Student: The target is a DUF1488 family protein from Lichenibacterium: MPLKPTRLPAEEERFEVRFIMREGEEEVDCFVDESAIEDLDGGEDDALVERFGRHRALFEAIASWLHDEGEIPRVELHHVVQFRER

The starting antibody Fv, numbered sequentially along its heavy (H:) and light (L:) chains, is: VH: QVQLVQSGAEVKKPGASVKVSCKASGYTSTTAVIHWVRQAPGQRLEWMGWIILYFDVERYSQKFQDRVTITRDTSTTTAYMELSSLRSEDTAVYYCALRELYFIGSYSTIWGQGTMVTVSS VL: DIVMTQSPDSLAVSLGERATINCKSSQSLYFPFFGKNFLAWYQQKPGQPPNLLIYWASKRASGVPDRFSGSGSGTDFTLTISSLQAEDVAVYYCHQDVQLPHTFGGGTKVEIK

A model of the two together, with the target as the first chain:
């Protein structure tokens, strides 16, 4: 079942951002690692979660794609590359 | 800046295989993708597939999927394209091209010099 | 597959005059998650590899002269050479990389009139 966006705020962790998506009625933890965000967003003075937020729709699409493939929805830099080149 | 150096021209008979190399010299990042594109004489460019140089993930054009294998060797920063069951219509210049994803959505594309593969009976 | 159709097949333009090349795709090249049209223009001279001129429909690649510009969105795109120079004699290709297989146009040969 594809993941759907939520309006829940993302949370910054040490080297990643955690955000919640929905599979039907179930909440699913999703993640984007720091390197993926840093490669896409050059606002280095901003908090990692704010940088994530500027690209949230992209990271949500990738997380859903990983989930559909049966993988943990943890977005890494090479997933962004694969998604770009798909 | 990165440079791509391809292996030399090859002459093959129908039914043989060819393996073309593409060595990246200079710095590449983990976002580096090598694309393989061919061009038959007087024809348009034709995309064959790509490989992520540092993660061994590849995709193929469905047209070539049964005959092409794209591989890489990270220790030498080299990508390979092997085309099997060669036919005369496979006569073309084979290019590798490197694309890197840079932050803020910038891209670069750098091409190898090309490798002429001639298939003749 | 996304079919890329260029027009004209060839054109002759006087030095210093404008050259205009059109490219149409059979499907939209807009990729919403990146907010870009995944359309590039390449220049190719005889015996040489292609050289990137324009990416994302309108962004000029590094080192490309100002006389080259790209425009359009969705399915209709244009490459303009505002003041043709002798070194601009080449074949020009449009290219999409919004979906696999990535595909190229048939090319437009530009010559000096």
């Amino acid at each position: 079942m594809p993941l759907k966006p939520t309006r829940l705020p993302a949370e910054e962790e040490r080297f990643e951002v955690r955000f919640i998506m929905r599979e039907g009625e179930e909440e699913v933890d999703c993640f984007v690692d720091e390197s993926a965000i840093e490669d896409l967003d050059g606002g280095e003075d901003d908090a990692l979660v704010e940088r994530f937020g500027r690209h949230r729709a992209l990271f949500e699409a990738i997380a859903s794609w990983l989930h559909d493939e049966g993988e943990i929805p943890r977005v890494e830099l090479h997933h962004v590359v694969q998604f770009r080149e798909r | 800046q990165v440079q791509l150096v391809q292996s030399g021209a090859e002459v093959k008979k129908p039914g043989a295989s060819v393996k073309v190399s593409c060595k990246a010299s200079g710095y590449t990042s983990t976002t580096a993708v090598i694309h393989w594109v061919r061009q038959a004489p007087g024809q348009r460019l034709e995309w064959m597939g790509w490989i992520i140089l540092y993660f061994d993930v590849e995709r193929y054009s469905q047209k070539f999927q049964d005959r092409v294998t794209i591989t890489r060797d990270t220790s030498t920063t080299t990508a390979y394209m092997e085309l099997s069951s060669l036919r005369s219509e496979d006569t073309a210049v084979y290019y590798c091209a490197l694309r890197e994803l840079y932050f803020i959505g910038s891209y670069s594309t750098i091409w190898g010099q090309g490798t002429m593969v001639t298939v003749s009976s | 597959d996304i079919v890329m159709t260029q027009s004209p097949d060839s054109l002759a333009v006087s030095l210093g005059e404008r050259a205009t090349i059109n490219c149409k795709s059979s499907q939209s090249l807009y990729f919403p998650f990146f907010g870009k049209n995944f359309l590039a223009w390449y220049q190719q001279k005889p015996g040489q590899p292609p050289n990137l001129l324009i990416y994302w429909a309108s962004k000029r690649a590094s080192g490309v002269p100002d006389r080259f510009s790209g425009s359009g969105s969705g399915t209709d795109f244009t490459l303009t050479i505002s003041s043709l120079q002798a070194e601009d004699v080449a074949v020009y290709y449009c290219h999409q990389d919004v979906q696999l297989p990535h595909t190229f146009g048939g090319g437009t040969k530009v010559e000096i009139k």

Tutor: All structures and binding effects here are computed predictions, not experimental measurements.

Student: How does H:Arg99→Gly + H:Tyr102→Phe change affinity for the target?

Tutor: Probably lowers it, so the starting design stays the reference. In CDR-H3, H:Arg99 forms a salt bridge with the target's Glu85, despite lying near the like-charged Arg84, while H:Tyr102 only grazes the target's Asp39. The variant cannot be placed with confidence, so its contacts are unknown. Glycine cannot make that bridge, which is a plausible cause.

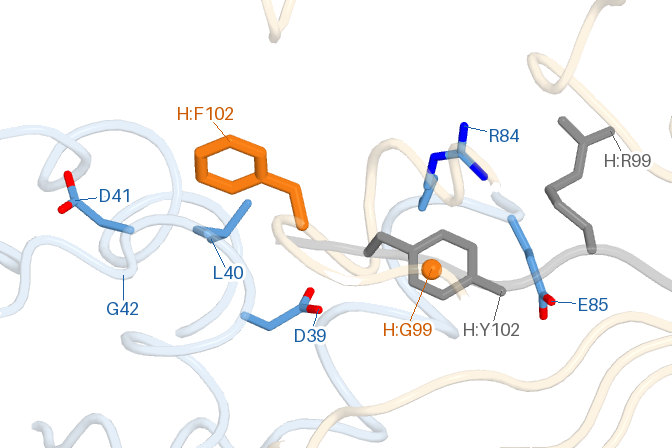
H:Arg99→Gly and H:Tyr102→Phe near Asp39, Arg84 and Glu85, with old side chains gray, new ones orange and target residues blue. Each close-up shows one of several predicted models, with close polar atoms joined by dashes; the text goes by what most predictions agree on, which may be fewer bonds.

Student: True or false: H:Leu101→Tyr + L:Phe31→Glu strengthens binding.

Tutor: True, predicted binding improves, and this becomes the reference. H:Leu101 in CDR-H3 hardly reaches the target's Asp39 and Val81, whereas tyrosine lies against Val81 and Arg84 and hydrogen-bonds to Glu85. In CDR-L1, L:Glu31 trades the old ring's contact with the target's Phe83 and Arg86 for a salt bridge to Arg86. Either substitution could outweigh the backbone hydrogen bond lost between L:Leu100 and Arg86.

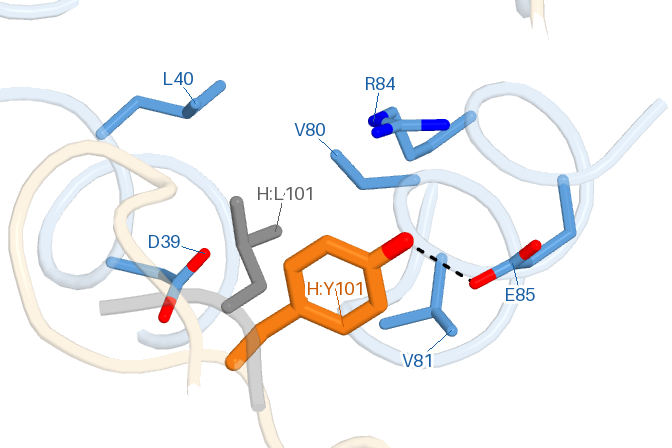
H:Leu101→Tyr beside the target's Val81, Arg84 and Glu85.

Student: Would H:Tyr101→Lys + L:Glu31→Asp be a step backward?

Tutor: Yes, modelled binding worsens, and the reference stands. L:Asp31 keeps the bridge to Arg86, but H:Lys101 finds no lasting contact where tyrosine meets Val81, Arg84 and Glu85. H:Tyr102 moves in against Val81 and Arg84, apparently without compensating. A flexible, positive side chain seems a poor replacement for a ring next to Arg84.

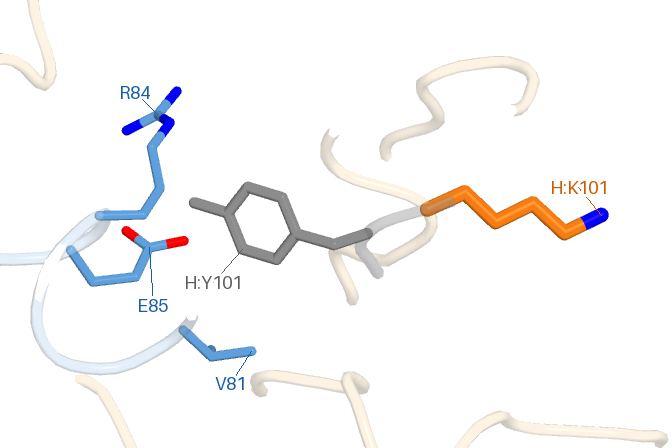
H:Tyr101→Lys with the target's Val81, Arg84 and Glu85.

Student: What does H:Ile52→Tyr + H:Phe55→Ala do to affinity?

Tutor: Probably lowers it, so neither is kept. Both sit in CDR-H2, along the target helix carrying His78, Val81 and Gln82. H:Ile52 touches Gln82, while tyrosine leans on His78 and Val81 instead. Alanine gives up the contact H:Phe55 has with His78. The new ring apparently fails to stand in for the old pair.

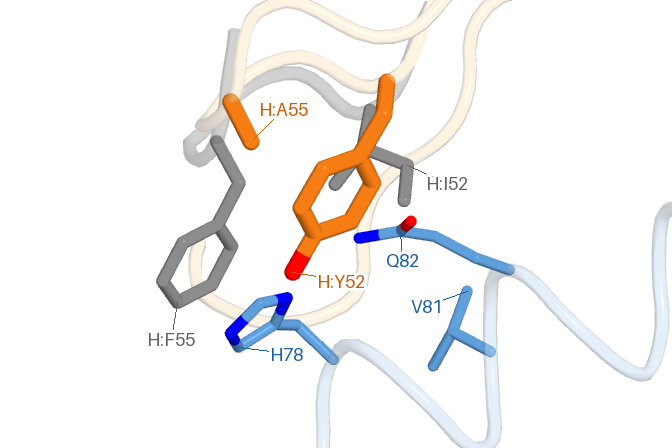
H:Ile52→Tyr and H:Phe55→Ala beside the target's His78, Val81 and Gln82.

Student: True or false: H:Ile104→His + L:Glu31→Asp tightens binding.

Tutor: False; predicted binding is essentially unchanged, and so is the reference. H:104, in CDR-H3, keeps its backbone hydrogen bond to the target's Asp39, and histidine swaps nonpolar contact with Leu40 for a hydrogen bond to that residue's backbone. L:Asp31 again bridges to Arg86. Either acid seems to serve, which points to the lysine as the earlier liability.

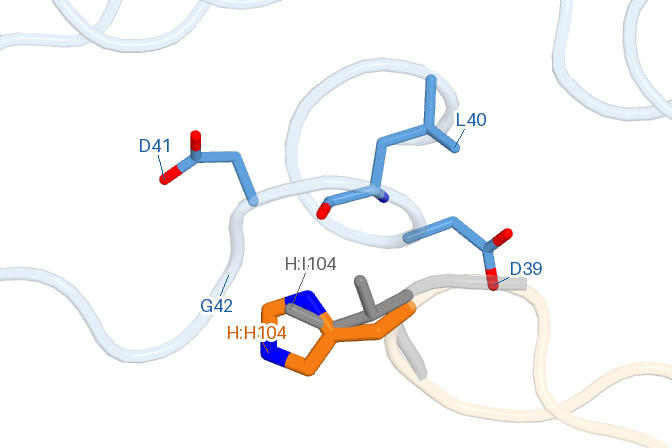
H:Ile104→His near the target's Asp39 and Leu40.

Student: Would H:Leu53→Pro + H:Glu58→Lys set the binder back?

Tutor: No, it is a predicted step forward and the new reference. Neither CDR-H2 position has steady contact with the target before or after, and H:Ile52 even loses Gln82, so the contacts do not explain the gain. Proline might stiffen the loop, or the charge reversal might suit an acidic target, but both ideas are conjecture.

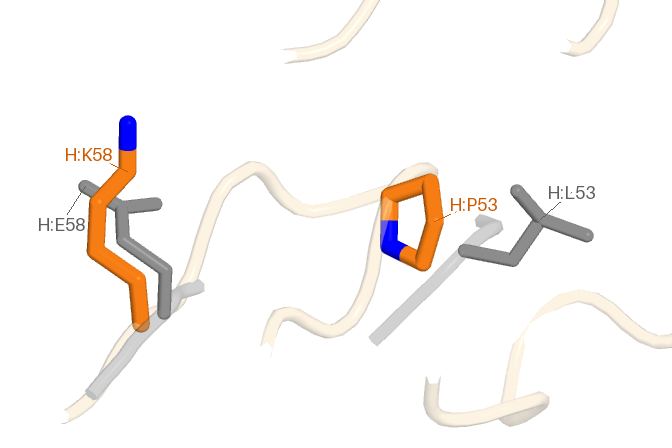
H:Leu53→Pro and H:Glu58→Lys, with no target residue close enough to draw.

Student: How does L:Phe38→Leu + L:His102→Tyr affect affinity?

Tutor: Probably lowers it, and the reference holds. In CDR-L1, leucine still touches Arg84, as L:Phe38 does. In CDR-L3, tyrosine keeps the hydrogen bond from L:His102 to the Glu85 backbone and adds further bonding and packing with Glu85. These contacts leave the decline unexplained, though leucine lacks the aromatic face that arginine often favors.

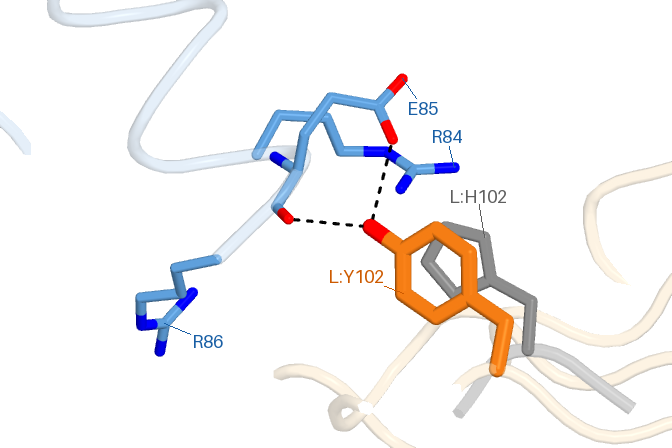
L:His102→Tyr beside the target's Arg84, Glu85 and Arg86.

Student: True or false: H:Tyr101→Arg + L:Val98→Trp strengthens binding.

Tutor: False; computed binding gets much weaker, so both are dropped. Arginine only brushes Arg84, losing the tyrosine's fit against Val81, Arg84 and Glu85 and its hydrogen bond. L:98, in CDR-L3, just skims Arg86 as either valine or tryptophan. The lost ring at H:101 is the likelier cause, although the bulky tryptophan may contribute.

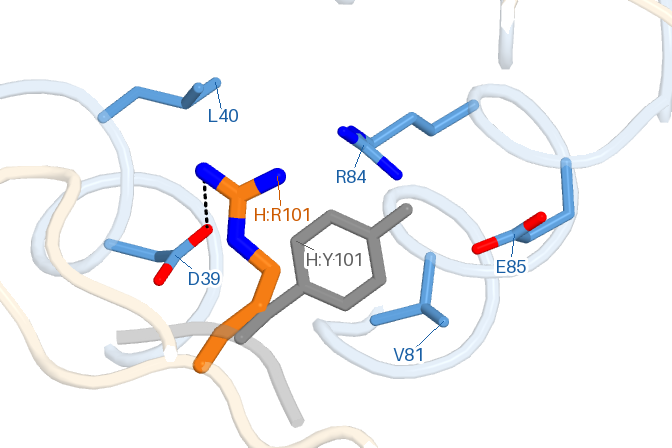
H:Tyr101→Arg with the target's Val81, Arg84 and Glu85.

Student: Would H:Tyr102→His + H:Tyr107→Phe be a step backward?

Tutor: No, the prediction is more like standing still, and the reference remains. Before and after, H:102 makes only glancing contact with Asp39, and H:107 with Arg84. These CDR-H3 positions lie at the fringe of the interface, where exchanging one ring for another seems to matter little.

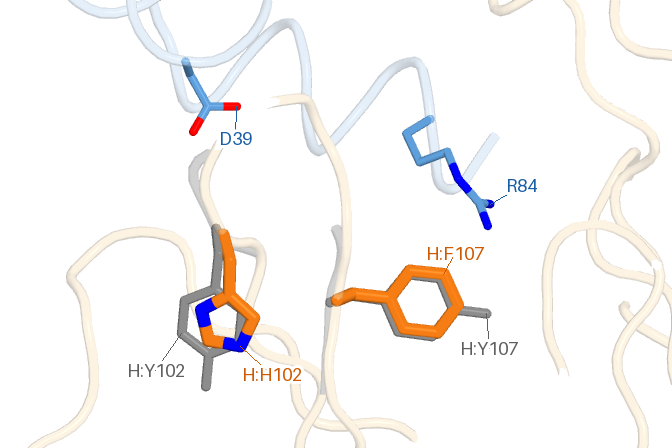
H:Tyr102→His and H:Tyr107→Phe near the target's Asp39 and Arg84.

Student: How does H:Tyr101→Phe + L:Leu100→Val change affinity?

Tutor: Probably leaves it unchanged, so the reference stays. Phenylalanine loses the hydrogen bond to Glu85 but still nestles against Val81, Arg84 and Glu85. In CDR-L3, valine touches Arg86 as leucine does and restores the backbone hydrogen bond there. The ring at H:101 appears to matter more than its hydroxyl, though the restored bond could mask a cost.

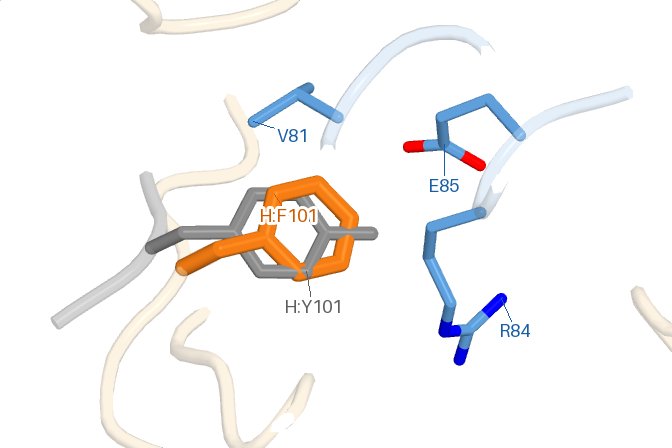
H:Tyr101→Phe against the target's Val81, Arg84 and Glu85.

Student: True or false: H:Phe103→Met + L:Asp97→Glu improves binding.

Tutor: False; modelled binding is essentially the same, and neither is adopted. H:Phe103 in CDR-H3 rests on Gly42 in a target loop, whereas methionine only grazes Glu38 and Asp39. L:Asp97 in CDR-L3 bridges to Arg84 but sits close to the like-charged Glu85. Glutamate loses both interactions, so lost attraction and relieved repulsion may cancel.

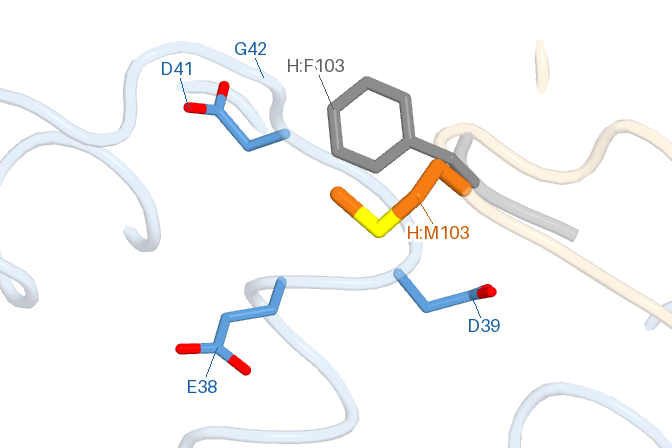
H:Phe103→Met near the target's Glu38, Asp39 and Gly42.

Student: Would H:Val33→Asn + L:His102→Asn be a setback?

Tutor: Yes, predicted binding worsens sharply, and the reference is retained. H:Val33 in CDR-H1 lightly touches Val81 and Glu85, and asparagine there gains a hydrogen bond to Glu85. But L:Asn102 loses the histidine's bond to the Glu85 backbone. The exchange looks unequal, perhaps because asparagine is too short at L:102 or too polar at H:33.

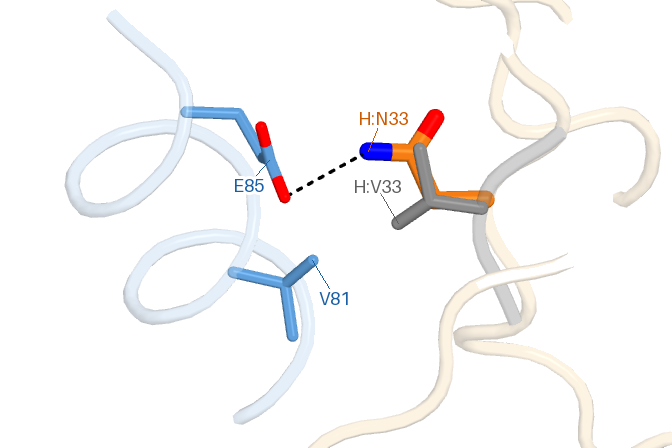
H:Val33→Asn beside the target's Val81 and Glu85.

Student: What does H:Arg99→Ser + L:His102→Arg do to affinity?

Tutor: Probably lowers it greatly, so the reference stands. Serine loses the salt bridge to Glu85 and has no stable contact. L:Arg102 gives up the bond to the Glu85 backbone and lands near the like-charged Arg84. The binder also docks differently, suggesting that these partners of Glu85 help set its orientation.

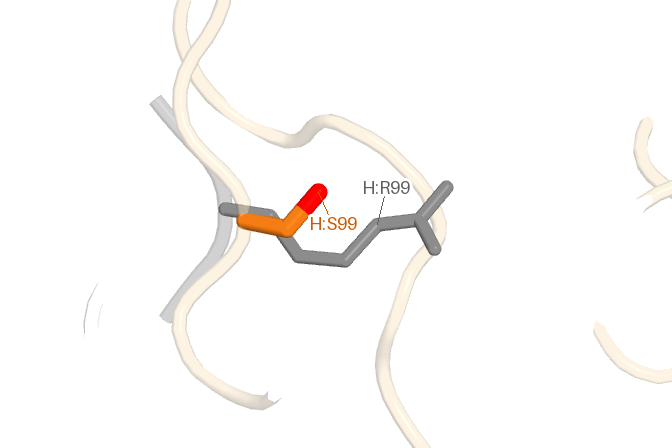
H:Arg99→Ser, with the old binder laid onto the new pose and no target residue close enough to draw.

Student: True or false: H:Tyr101→Gln + L:Phe34→Tyr strengthens binding.

Tutor: False; binding is expected to be far weaker, and both are discarded. Glutamine only skims Asp39, Leu40 and Arg84, without the ring's close fit, and H:Ile104 loses its backbone bond to Asp39. In CDR-L1, L:Tyr34 retains the target's Leu58, Phe83 and Arg84 but loses Val80. Its hydroxyl may suit this largely nonpolar patch poorly, and H:101 again lacks a ring.

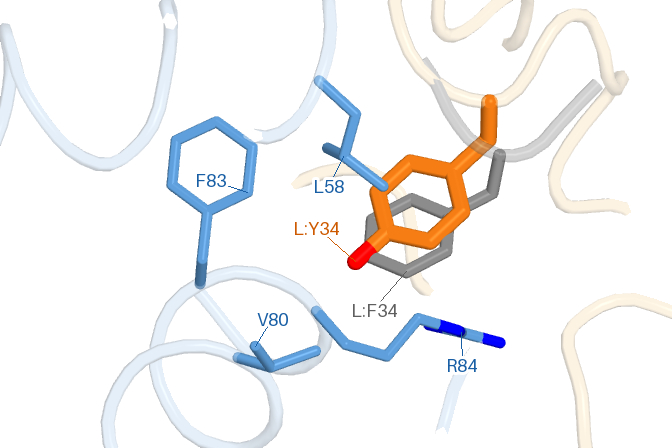
L:Phe34→Tyr among the target's Leu58, Val80, Phe83 and Arg84.

Student: Would H:Trp50→Tyr + H:Val57→Gly be a step backward?

Tutor: Yes, a large one in the predictions, so the reference holds. In CDR-H2, H:Trp50 covers Gln82 and Glu85 and hydrogen-bonds to the Glu85 backbone, while tyrosine keeps only the packing against Glu85. Glycine loses the valine's contact with Gln82, and L:His102 loses its bond to Glu85 too. The smaller side chains probably leave this helix poorly supported, even though H:Ile52 regains Gln82.

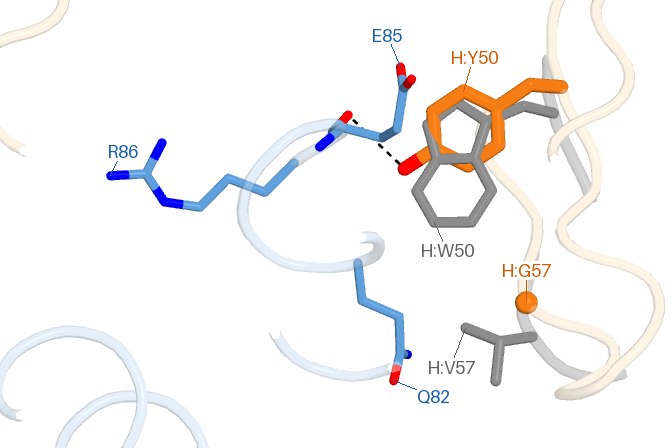
H:Trp50→Tyr and H:Val57→Gly near the target's Gln82, Glu85 and Arg86.

Student: How does H:Phe103→Met + L:Phe38→Ala change affinity?

Tutor: Probably lowers it, leaving the reference in place. Methionine again loses Gly42 and only brushes Glu38 and Asp39. Alanine hardly reaches Arg84, where L:Phe38 sits snugly, although L:Trp56 picks up contact there. Since the methionine also appears in a neutral step, the missing ring at L:38 is the likelier cause.

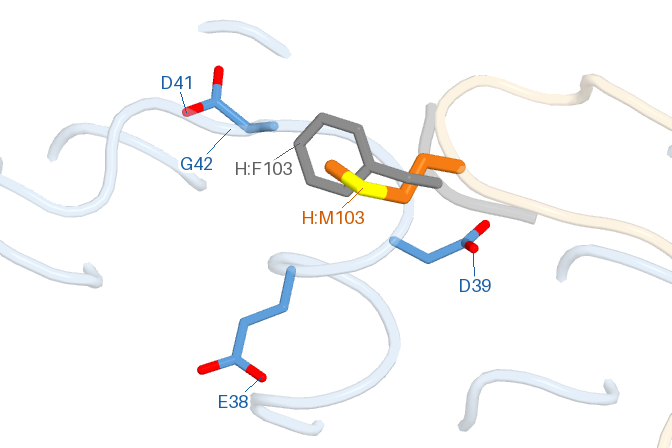
H:Phe103→Met beside the target's Glu38, Asp39 and Gly42.

Student: True or false: H:Ile104→Gln + L:Val98→His strengthens binding.

Tutor: True, predicted binding improves, making this the reference. Glutamine keeps the backbone bond to Asp39 and the contact with Leu40, and adds a hydrogen bond to the Leu40 backbone. It thus combines what isoleucine and histidine each offer at H:104. H:Phe103 also gains Asp39, while L:Phe34 loses Val80. L:His98 only skims Arg86, as valine does, so glutamine is the more visible explanation, though it is never tested alone.

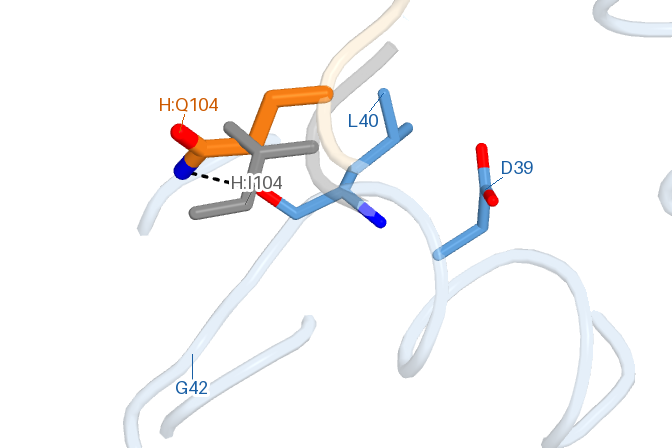
H:Ile104→Gln with the target's Asp39, Leu40 and Gly42.

Student: Which design is best overall?

Tutor: This reference, which carries H:Leu53→Pro + H:Glu58→Lys + H:Leu101→Tyr + H:Ile104→Gln + L:Phe31→Glu + L:Val98→His. It is predicted to bind far better than the starting design, with a confidently modelled interface: VH: QVQLVQSGAEVKKPGASVKVSCKASGYTSTTAVIHWVRQAPGQRLEWMGWIIPYFDVKRYSQKFQDRVTITRDTSTTTAYMELSSLRSEDTAVYYCALREYYFQGSYSTIWGQGTMVTVSS VL: DIVMTQSPDSLAVSLGERATINCKSSQSLYEPFFGKNFLAWYQQKPGQPPNLLIYWASKRASGVPDRFSGSGSGTDFTLTISSLQAEDVAVYYCHQDHQLPHTFGGGTKVEIK

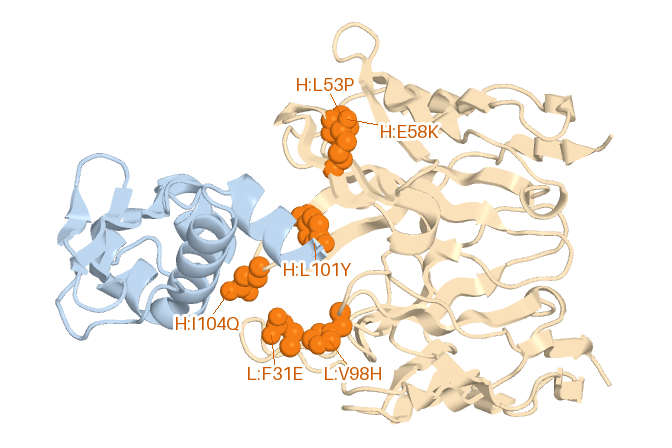
The whole final complex, with the target pale blue, the binder pale orange and side chains that differ from the start as orange spheres.

Student: What does this target want from a binder?

Tutor: The predictions favor a close grip on the target's stretch from Leu77 to Arg86, centered on Glu85. That residue takes a salt bridge from H:Arg99, hydrogen bonds from H:His35 and H:Tyr101, and bonds to its backbone from H:Trp50 and L:His102. Arg84 seems to prefer aromatic neighbors, tyrosine or phenylalanine at H:101 and phenylalanine at L:38, while Arg86 pairs with an acid at L:31.

Around this core, L:Phe33 and L:Phe34 cover the nonpolar patch around the target's Leu58 and Phe83, and H:Phe55 and H:Val57 meet His78 and Gln82. At H:104, the favored side chain both touches Leu40 and bonds to its backbone. H:102, H:103 and H:107 appear more tolerant.

Since substitutions come in pairs, individual credit remains an inference. Still, the predictions argue against flexible polar or positive side chains at H:101, replacing H:Arg99 or L:His102, and shrinking H:Trp50, H:Phe55, H:Val57 or L:Phe38. An extra hydrogen bond is no guarantee of a predicted gain, especially when an existing contact is given up for it.